The target was the biotinyl-binding domain of pyruvate carboxylase from Aspergillus terreus. Its site was a surface of strands and loops, with a small hydrophobic patch lying between a lysine-bearing turn and an acidic stretch.

Target sequence: KADVGDSSQVGAPMSGVVVEIRVHDGLEVKKGDPLAVLSAMKMEMVISAPHSGKVSGLLVKEGDSVDGQDLVCKIT

Starting antibody Fv: VH: QVQLQESGPGLVKPSETLSLTCTVSGFSISRYHLHWVRQAPGKGLEWLGVIIYIGKTKYNTPFTSRLTISVDTSKNQFSLKLSSVTAADTAVYYCARSDFIEIDHWGQGTLVTVSS VL: EIVLTQSPDFQSVTPKEKVTITCRASQSVGSFLHWYQQKPDQSPKLLIKHASTLESGIPSRFSGSGSGTDFTLTINSLEAEDAATYYCQQGRRLPWTFGQGTKLEIK

Predicted starting complex, target first:
Amino acid sequence: KADVGDSSQVGAPMSGVVVEIRVHDGLEVKKGDPLAVLSAMKMEMVISAPHSGKVSGLLVKEGDSVDGQDLVCKIT
Amino acid sequence: QVQLQESGPGLVKPSETLSLTCTVSGFSISRYHLHWVRQAPGKGLEWLGVIIYIGKTKYNTPFTSRLTISVDTSKNQFSLKLSSVTAADTAVYYCARSDFIEIDHWGQGTLVTVSS
Amino acid sequence: EIVLTQSPDFQSVTPKEKVTITCRASQSVGSFLHWYQQKPDQSPKLLIKHASTLESGIPSRFSGSGSGTDFTLTINSLEAEDAATYYCQQGRRLPWTFGQGTKLEIK
């Protein structure tokens, strides 16, 4: 689970299936850049970077199921 | 009423291609993930693969070279082709759907026997 | 690939008794563990989804618990119609995998 008090941790916004990964460890991103696409409740949601930084600790793969607040990655 | 029904030949010769169709009613296949699962006689369940509702396919590792899952949205059908079959492919084949996490509906299953 | 190991493989049970079936995953699946019932010559039927959520239409004598790697299906006060094979299935990561099954028979 993502630690809500740690702004470097990016959690899934809701339960769903990861249908696409847009990043890899080491990639520099800016606020709003897509990290992953989640299929939830018959619609797609884009998980976006909440701030600029470098992606690390990517924990999900395409086809994975996640719950809300499951840790996706860190951005430091 | 949600229904899935498998159809296709019950007997397939070794080295040929096993081909099955799943016809669905009560829902649009473009809005669900669609799976094939099989069960050899007296054995457990084996997940074969999925076509995710956006058209992306994922196959279980032993089947990546032999399995094709495809969809025909105009007929509300999806299909399985398994090439180069052997007696080990004898099984009851199920089509199934999932909303996003669990399989909530299964077809009735169809037995396919691979024999000379 | 995530391996699911059920225990026991089979059990002969008396009606009205409590039955417990376990499923252990080789790595964490979070709460993405589902239970199915399969009666002879029938397709599987979803009983419990997401570790502990009872599927609509399933009798309340069925319950599920656990998270991570250790999960339990419980039948409180077994009925004769519950004779079947029970499978756990993980949906956390592809390929989806099933446990080997637990067959319950009536004594």
């Amino acid at each position: 689970k993502a630690d809500v008090g740690d702004s470097s941790q990016v959690g899934a916004p809701m339960s769903g299936v990861v249908v696409e990964i847009r990043v890899h460890d080491g990639l520099e991103v800016k606020k709003g850049d897509p990290l992953a696409v989640l299929s939830a409740m018959k619609m797609e949601m884009v998980i976006s970077a909440p701030h600029s930084g470098k992606v690390s600790g990517l924990l999900v793969k395409e086809g994975d199921s996640v719950d809300g607040q499951d840790l996706v990655c860190k951005i430091t | 009423q949600v229904q899935l029904q498998e159809s296709g030949p019950g007997l397939v010769k070794p080295s040929e291609t096993l081909s099955l169709t799943c016809t669905v009613s009560g829902f649009s296949i473009s809005r669900y993930h669609l799976h094939w699962v099989r069960q050899a006689p007296g054995k457990g369940l084996e997940w074969l693969g999925v076509i995710i509702y956006i058209g992306k396919t994922k196959y279980n590792t032993p089947f990546t070279s032999r399995l094709t899952i495809s969809v025909d949205t105009s007929k509300n059908q999806f299909s399985l082709k398994l090439s180069s079959v052997t007696a080990a492919d004898t099984a009851v084949y199920y089509c199934a759907r999932s909303d996003f996490i669990e399989i909530d509906h299964w077809g009735q299953g169809t037995l396919v026997t691979v024999s000379s | 690939e995530i391996v699911l190991t059920q225990s026991p493989d089979f059990q002969s049970v008396t009606p009205k008794e409590k039955v417990t079936i376990t499923c252990r995953a080789s790595q964490s699946v979070g709460s993405f563990l589902h239970w199915y019932q399969q009666k002879p010559d029938q397709s599987p039927k979803l009983l419990i989804k997401h570790a502990s959520t009872l599927e609509s239409g399933i009798p309340s004598r069925f319950s599920g618990s656990g998270s991570g790697t250790d999960f339990t299906l419980t039948i409180n006060s077994l009925e004769a119609e519950d004779a079947a094979t029970y499978y756990c299935q993980q949906g956390r990561r592809l390929p989806w995998t099933f446990g080997q099954g637990t067959k319950l028979e009536i004594k």

All structures and binding effects described here were computed, and none was measured. Binder residues carry H: for the heavy chain or L: for the light chain, while target residues have no prefix. Numbering is sequential along each chain and follows no antibody scheme.

The hydrophobic patch was formed by V17 and V19, the turn carried K42, and the acidic stretch ran from E62 to D67. In the starting model, the heavy chain covered V19 and the turn and reached E62, while the light chain lay along G63 to D67. Each trial was made from, and compared with, the parent, meaning the best design up to that point.

Trial 1 combined H:I101T in CDR-H3 with L:L94M in CDR-L3. The isoleucine had grazed S65, and the leucine had rested on G63. The pair was predicted to be beneficial and became the parent. L:M94 kept the packing and added a backbone-to-backbone hydrogen bond with G63, while H:T101 only brushed V17 and S65. H:H33 and H:F100 also gained contacts, suggesting a closer overall fit that could not be credited to either change alone.

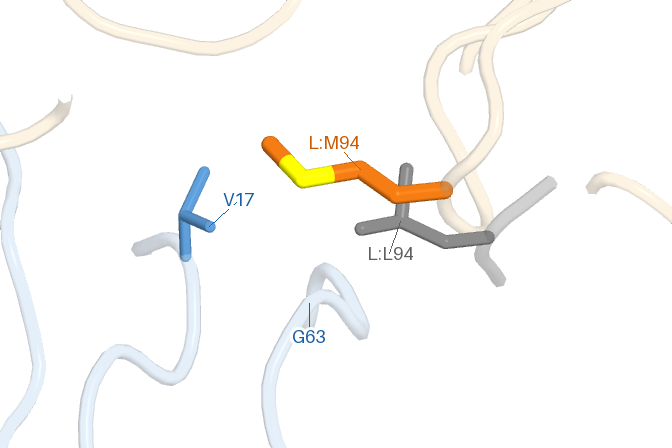
L:L94M with V17 and G63, showing the old side chain in gray, the new one in orange and target residues in blue. Each close-up shows one of several predicted models, with close polar atoms joined by dashes; the text follows the consensus of the predictions, so the two can differ.

Trial 2 made H:H33M, H:Y53L and H:F100D, one in each heavy-chain CDR. The histidine had touched V17 and hydrogen-bonded to S39, the tyrosine had met E44, and the phenylalanine had covered S15 to V17. This variant scored above the parent, and all three changes were carried forward. H:M33 lay against V17, H:L53 reached M43 as well as E44, and H:D100 made little contact. Nonaromatic hydrophobic side chains may have fitted V17 and M43 better, though the changes were not separated.

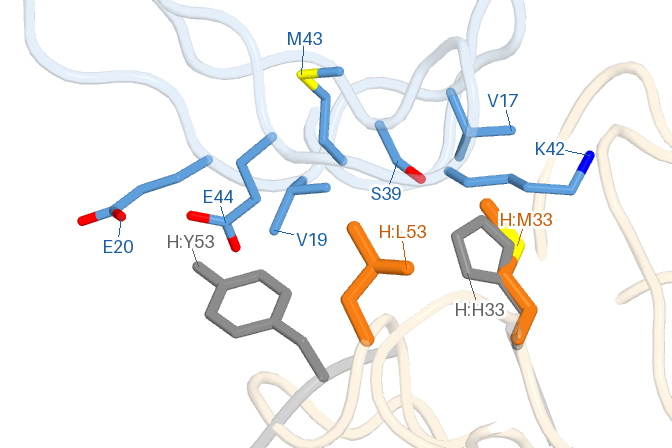
H:Y53L and H:H33M with target residues including V17, S39, M43 and E44.

Trial 3 introduced H:R31D, H:E102D and H:I103L. The CDR-H1 arginine had leaned on K42, whereas the two CDR-H3 residues had no stable target contact. The set was predicted to be neutral and was not kept. H:D31 still touched K42, but without a salt bridge. H:D99 lost its bridge to K42 while H:K56 gained one to E20, possibly an even trade.

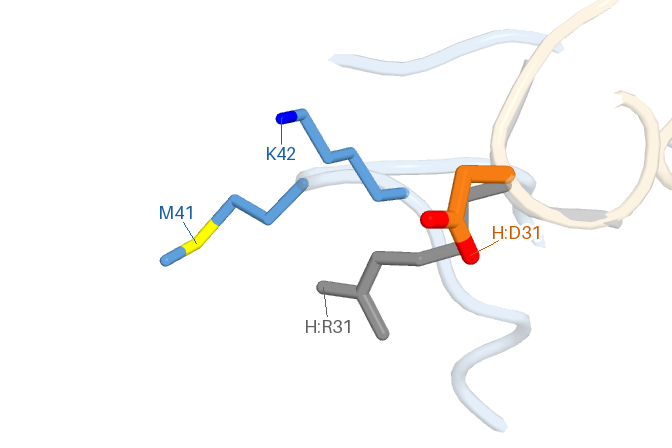
H:R31D beside M41 and K42.

Trial 4 grouped H:R31D with H:I103P and L:G91A. In the parent, H:R31 touched K42, H:I103 had no lasting contact, and the backbone of the CDR-L3 glycine hydrogen-bonded to S65. The variant scored about level with the parent, which stayed. All three positions kept their roles, and the H:D99 bridge to K42 again gave way to one between H:K56 and E20.

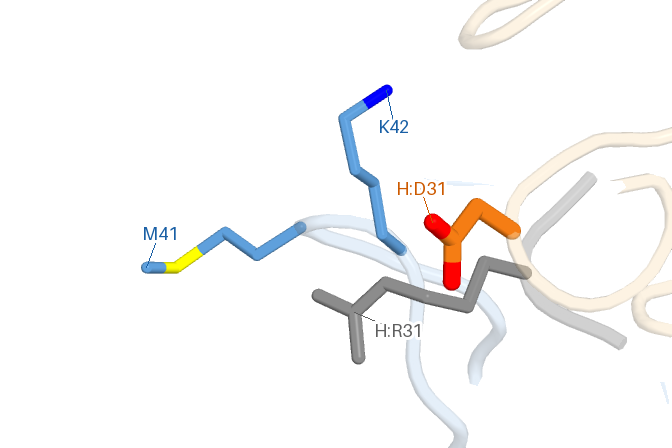
H:R31D with M41 and K42 of the target.

Trial 5 tested H:D99Q, replacing the CDR-H3 aspartate that paired with K42. The change was predicted to be neutral and was left out. Glutamine stayed against K42 without the charge pair, and H:K56 switched its salt bridge from E62 to E20. The bridge to K42 therefore appeared dispensable, at least with a modest polar replacement.

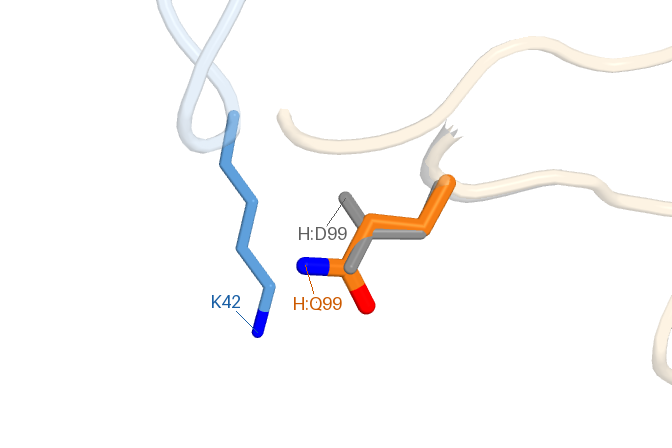
H:D99Q next to K42.

Trial 6 replaced the same partner of K42 through H:D99Y. This design was expected to be a weaker binder and was dropped. Tyrosine also lay against K42, but H:L53 lost contact with M43. Since glutamine had removed the charge without penalty, the bulk of the ring was the likelier problem.

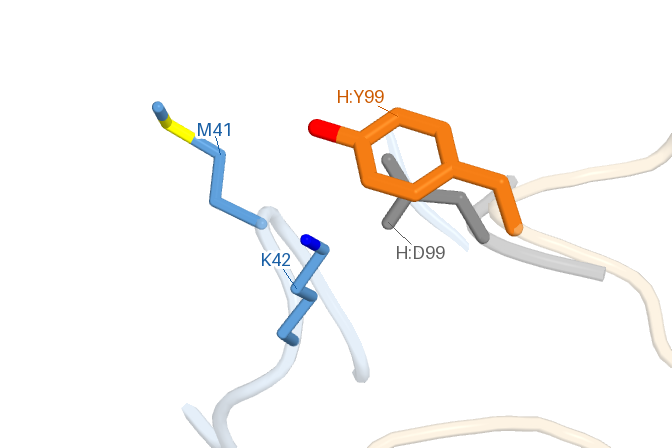
H:D99Y near M41 and K42.

Trial 7 made L:F32N in CDR-L1, where the phenylalanine had spanned S65, V66 and D67. It scored about the same as the parent and was not adopted. Asparagine hydrogen-bonded to S65, while the backbone of L:G91 lost its bond to that residue. This polar edge seemed able to accept a hydrogen-bonding group in place of a ring.

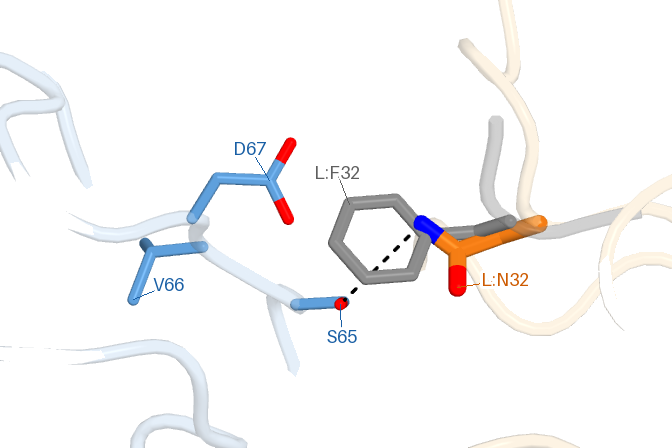
L:F32N alongside S65, V66 and D67.

Trial 8 applied H:L53S to the CDR-H2 leucine that sat against M43 and E44. The change was predicted to be deleterious, so leucine stayed. Serine hydrogen-bonded to E44, but other heavy-chain contacts with K42 and V19 disappeared. A small polar group probably could not make up for the nonpolar surface that leucine had offered M43.

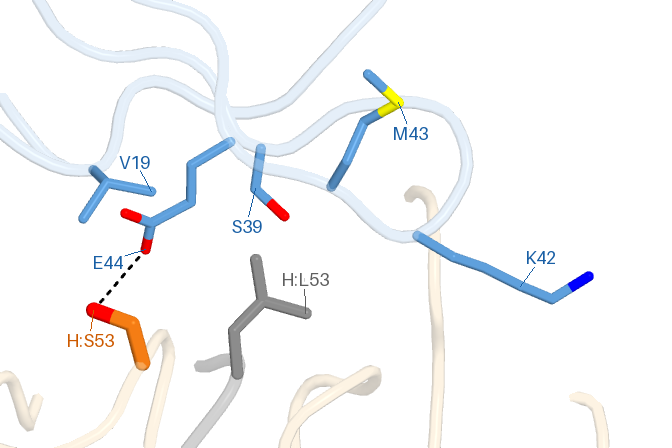
H:L53S among V19, S39, K42, M43 and E44.

Trial 9 isolated H:R31D, reversing the charge of a residue that touched K42. The prediction was neutral, and the parent was retained. Aspartate kept the contact but again formed no salt bridge, suggesting that charge mattered little here despite the neighbouring lysine.

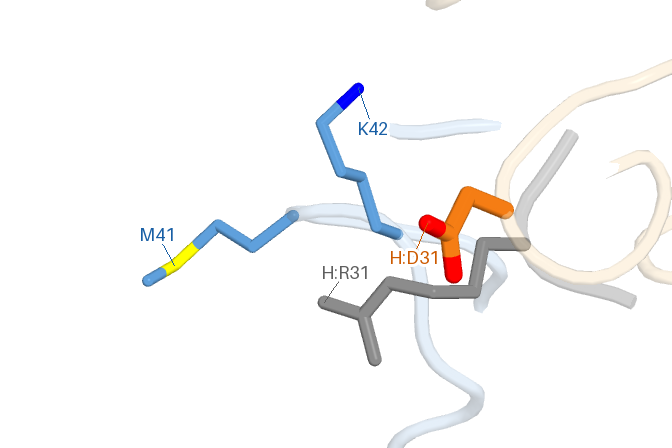
H:R31D shown against M41 and K42.

Trial 10 tested H:I52L in CDR-H2, where isoleucine had only skimmed V19 and S39. The variant scored below the parent and was set aside. H:L52 and H:I54 now pressed on V19, but H:K56 left it, H:L53 left E44 and H:R31 left K42. Moving the side-chain branch may have displaced the surrounding loops.

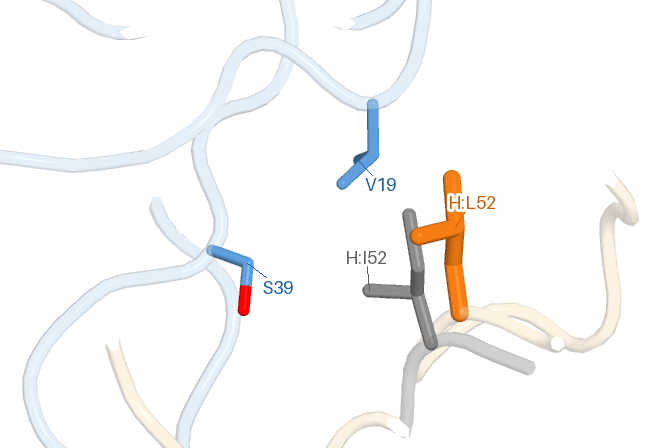
H:I52L with V19 and S39.

Trial 11 made L:G91A alone, at the glycine whose backbone bonded to S65. The result was expected to be a stronger binder and became the parent. Alanine kept the same hydrogen bond and added no contact, so the contacts did not explain the gain. Its methyl group may have steadied CDR-L3, a benefit perhaps masked by the accompanying changes in trial 4.

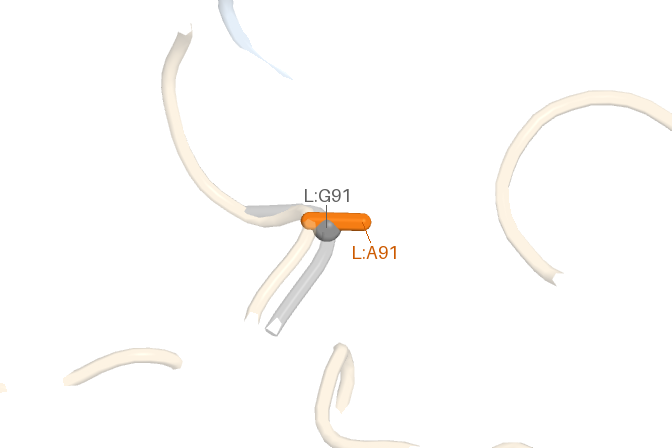
L:G91A, with no target residue near enough to be drawn.

Trial 12 paired H:K56R with H:T101I. The CDR-H2 lysine had lain on V19 and formed a salt bridge with E62, while the threonine had lightly touched V17 and S65. Together they were predicted to be deleterious, and neither was kept. Arginine stayed on V19, hydrogen-bonded to its backbone and paired with E20 instead of E62. H:I101 remained marginal, and H:L53 lost E44. A similar switch of partners had been tolerated in trials 5 and 7, so the contacts gave no clear cause.

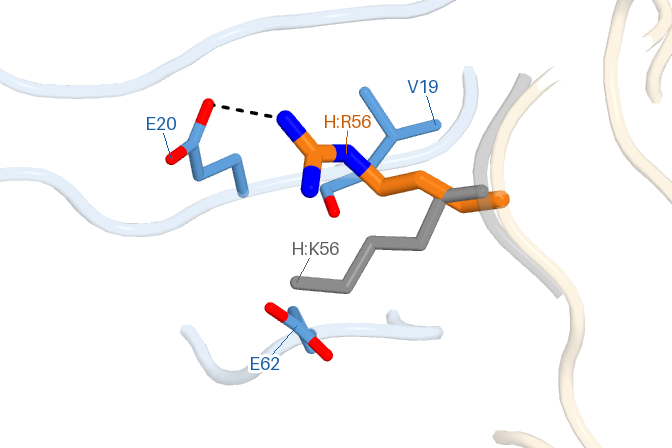
H:K56R with V19, E20 and E62.

Trial 13 combined H:M33T and H:K56S. The methionine had covered V17, and the lysine had engaged V19 and E62. This design scored far below the parent and was discarded. Threonine made no lasting contact, serine hardly reached V19, and contacts with K42 and E44 also fell away. Shortening both side chains probably uncovered the hydrophobic patch, besides removing a salt bridge.

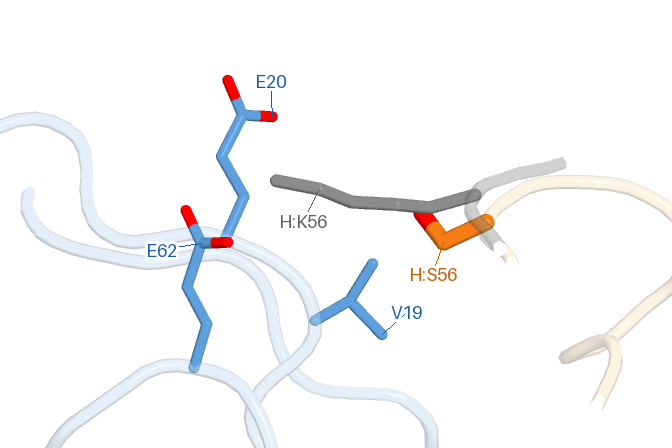
H:K56S near V19, E20 and E62.

Trial 14 brought together H:R31N, H:M33A and H:D100H. The arginine had touched K42, the methionine had rested on V17, and the aspartate had brushed S15, V17 and S39 to M41. The variant was expected to be a much weaker binder, and the parent stood. H:N31 still met K42 and H:H100 reached M41, but H:A33 lost V17 and H:L53 came away from K42 and E44. As in trial 13, lost packing on V17 was a plausible contributor, though it was not isolated.

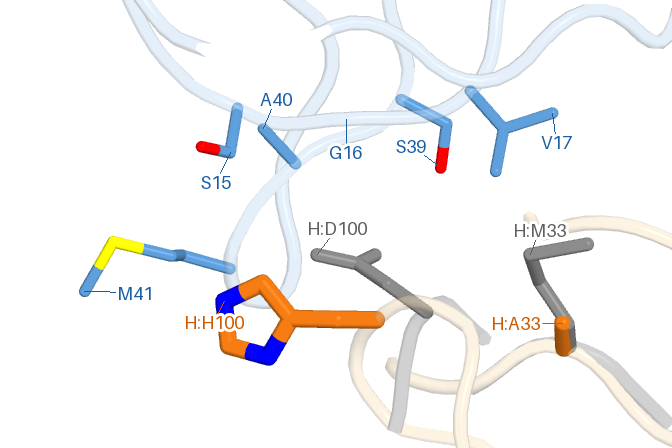
H:D100H and H:M33A with target residues including S15, V17, S39 and M41.

Trial 15 made H:K56Y and H:D99Y, replacing the lysine on V19 and E62 and the aspartate paired with K42. The pair was predicted to be strongly deleterious and was rejected. H:Y56 touched V19 and hydrogen-bonded to E62, but the binder shifted on the target. H:Y99 had no stable contact, and H:R31, H:Y32 and H:L53 all stopped packing against K42. Two large rings may have been more than the original arrangement could hold.

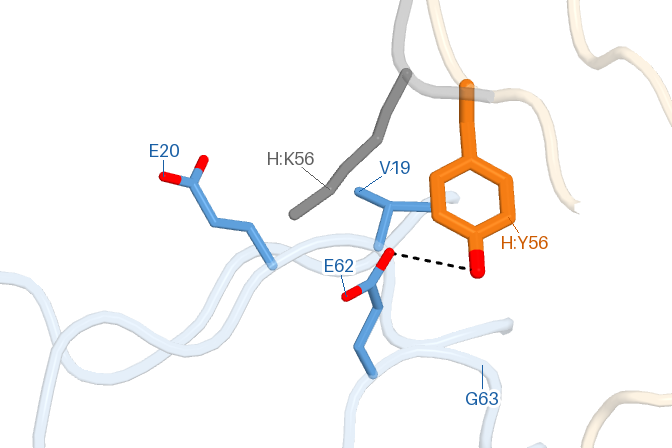
H:K56Y among V19, E20, E62 and G63.

Trial 16 joined H:R31D with H:S98E and H:I103L. Of the old residues, only the arginine had a steady contact, with K42. The set scored far below the parent and was not carried forward. H:D31 stayed on K42 and H:E98 grazed V17, while CDR-H2 contacts rearranged: H:I54 gained V19 and E44, and H:K56 lost V19 and E62. The other two changes had appeared in neutral variants, so suspicion fell on H:S98E, which put a longer, charged side chain near a hydrophobic residue.

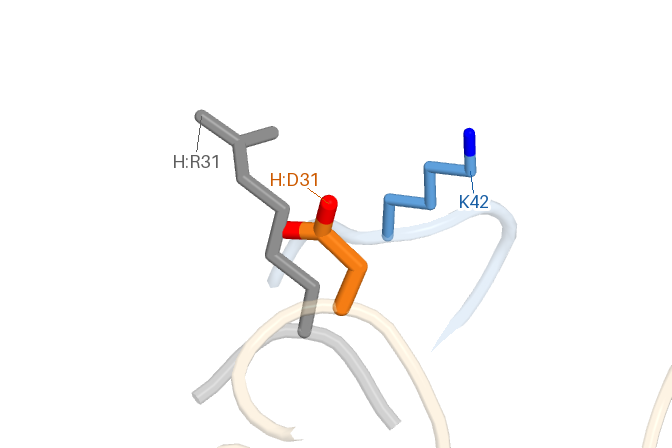
H:R31D beside K42.

Trial 17 combined H:K58N and L:F32R. The CDR-H2 lysine had formed a salt bridge with E62, and the phenylalanine had lain across S65 to D67. The combination was predicted to be neutral, leaving the parent in place. H:N58 only brushed G63, whereas L:R32 touched S65, hydrogen-bonded to the V66 backbone and paired with D67. One salt bridge may have offset the loss of the other, or both changes may have mattered little.

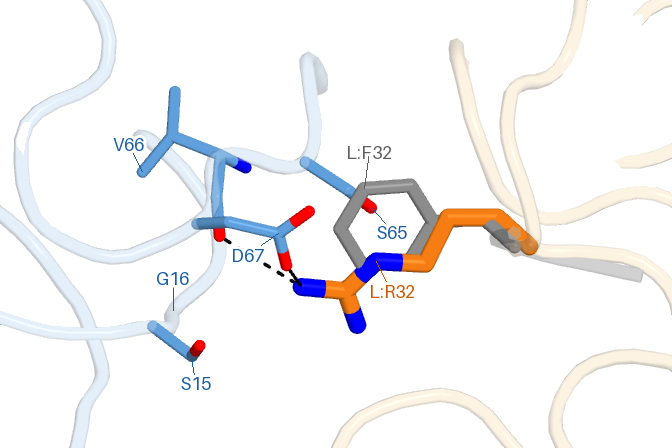
L:F32R with target residues including S65, V66 and D67.

The best design overall came from trial 11 and carried H:H33M, H:Y53L, H:F100D, H:I101T, L:G91A and L:L94M. It was predicted to be a much stronger binder than the start, with moderate confidence in the modelled interface.

Final sequence: VH: QVQLQESGPGLVKPSETLSLTCTVSGFSISRYMLHWVRQAPGKGLEWLGVIILIGKTKYNTPFTSRLTISVDTSKNQFSLKLSSVTAADTAVYYCARSDDTEIDHWGQGTLVTVSS VL: EIVLTQSPDFQSVTPKEKVTITCRASQSVGSFLHWYQQKPDQSPKLLIKHASTLESGIPSRFSGSGSGTDFTLTINSLEAEDAATYYCQQARRMPWTFGQGTKLEIK

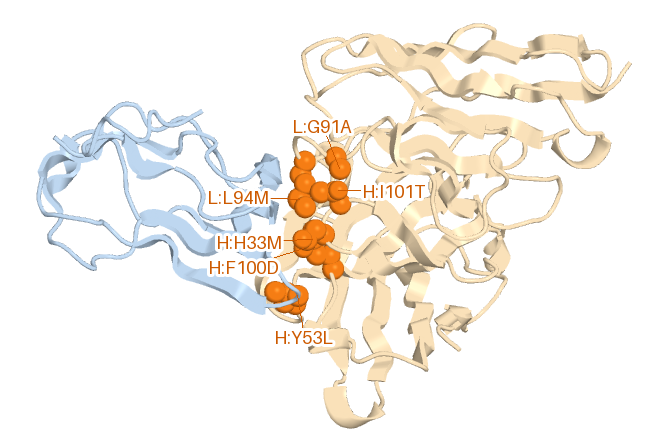
The final complex, with the target in pale blue, the binder in pale orange and side chains that differ from the start as orange spheres.

In the heavy chain, the predictions favored nonpolar cover for the target's hydrophobic residues: H:M33 on V17, the beta-branched H:I52 on V19 and H:L53 on M43. Lysine suited H:56, where its long chain lay on V19 and its charge joined H:K58 at E62. Beside K42, aspartate or glutamine served at H:99, and either charge was tolerated at H:31.

In the light chain, they favored a CDR-L3 that held G63 and S65 through backbone hydrogen bonds from L:A91, L:R92 and L:M94, with alanine preferred to glycine at L:91. L:R92 and L:R93 paired with D64, though neither was varied, and L:32 accepted aromatic or polar side chains.

The predictions disfavored serine at H:53, leucine at H:52 and tyrosine at H:99. On the less direct evidence of combined changes, they also argued against short side chains at H:33, replacement of H:K56 and glutamate at H:98. Overall, they favored keeping the hydrophobic packing intact over adding hydrogen bonds at its expense.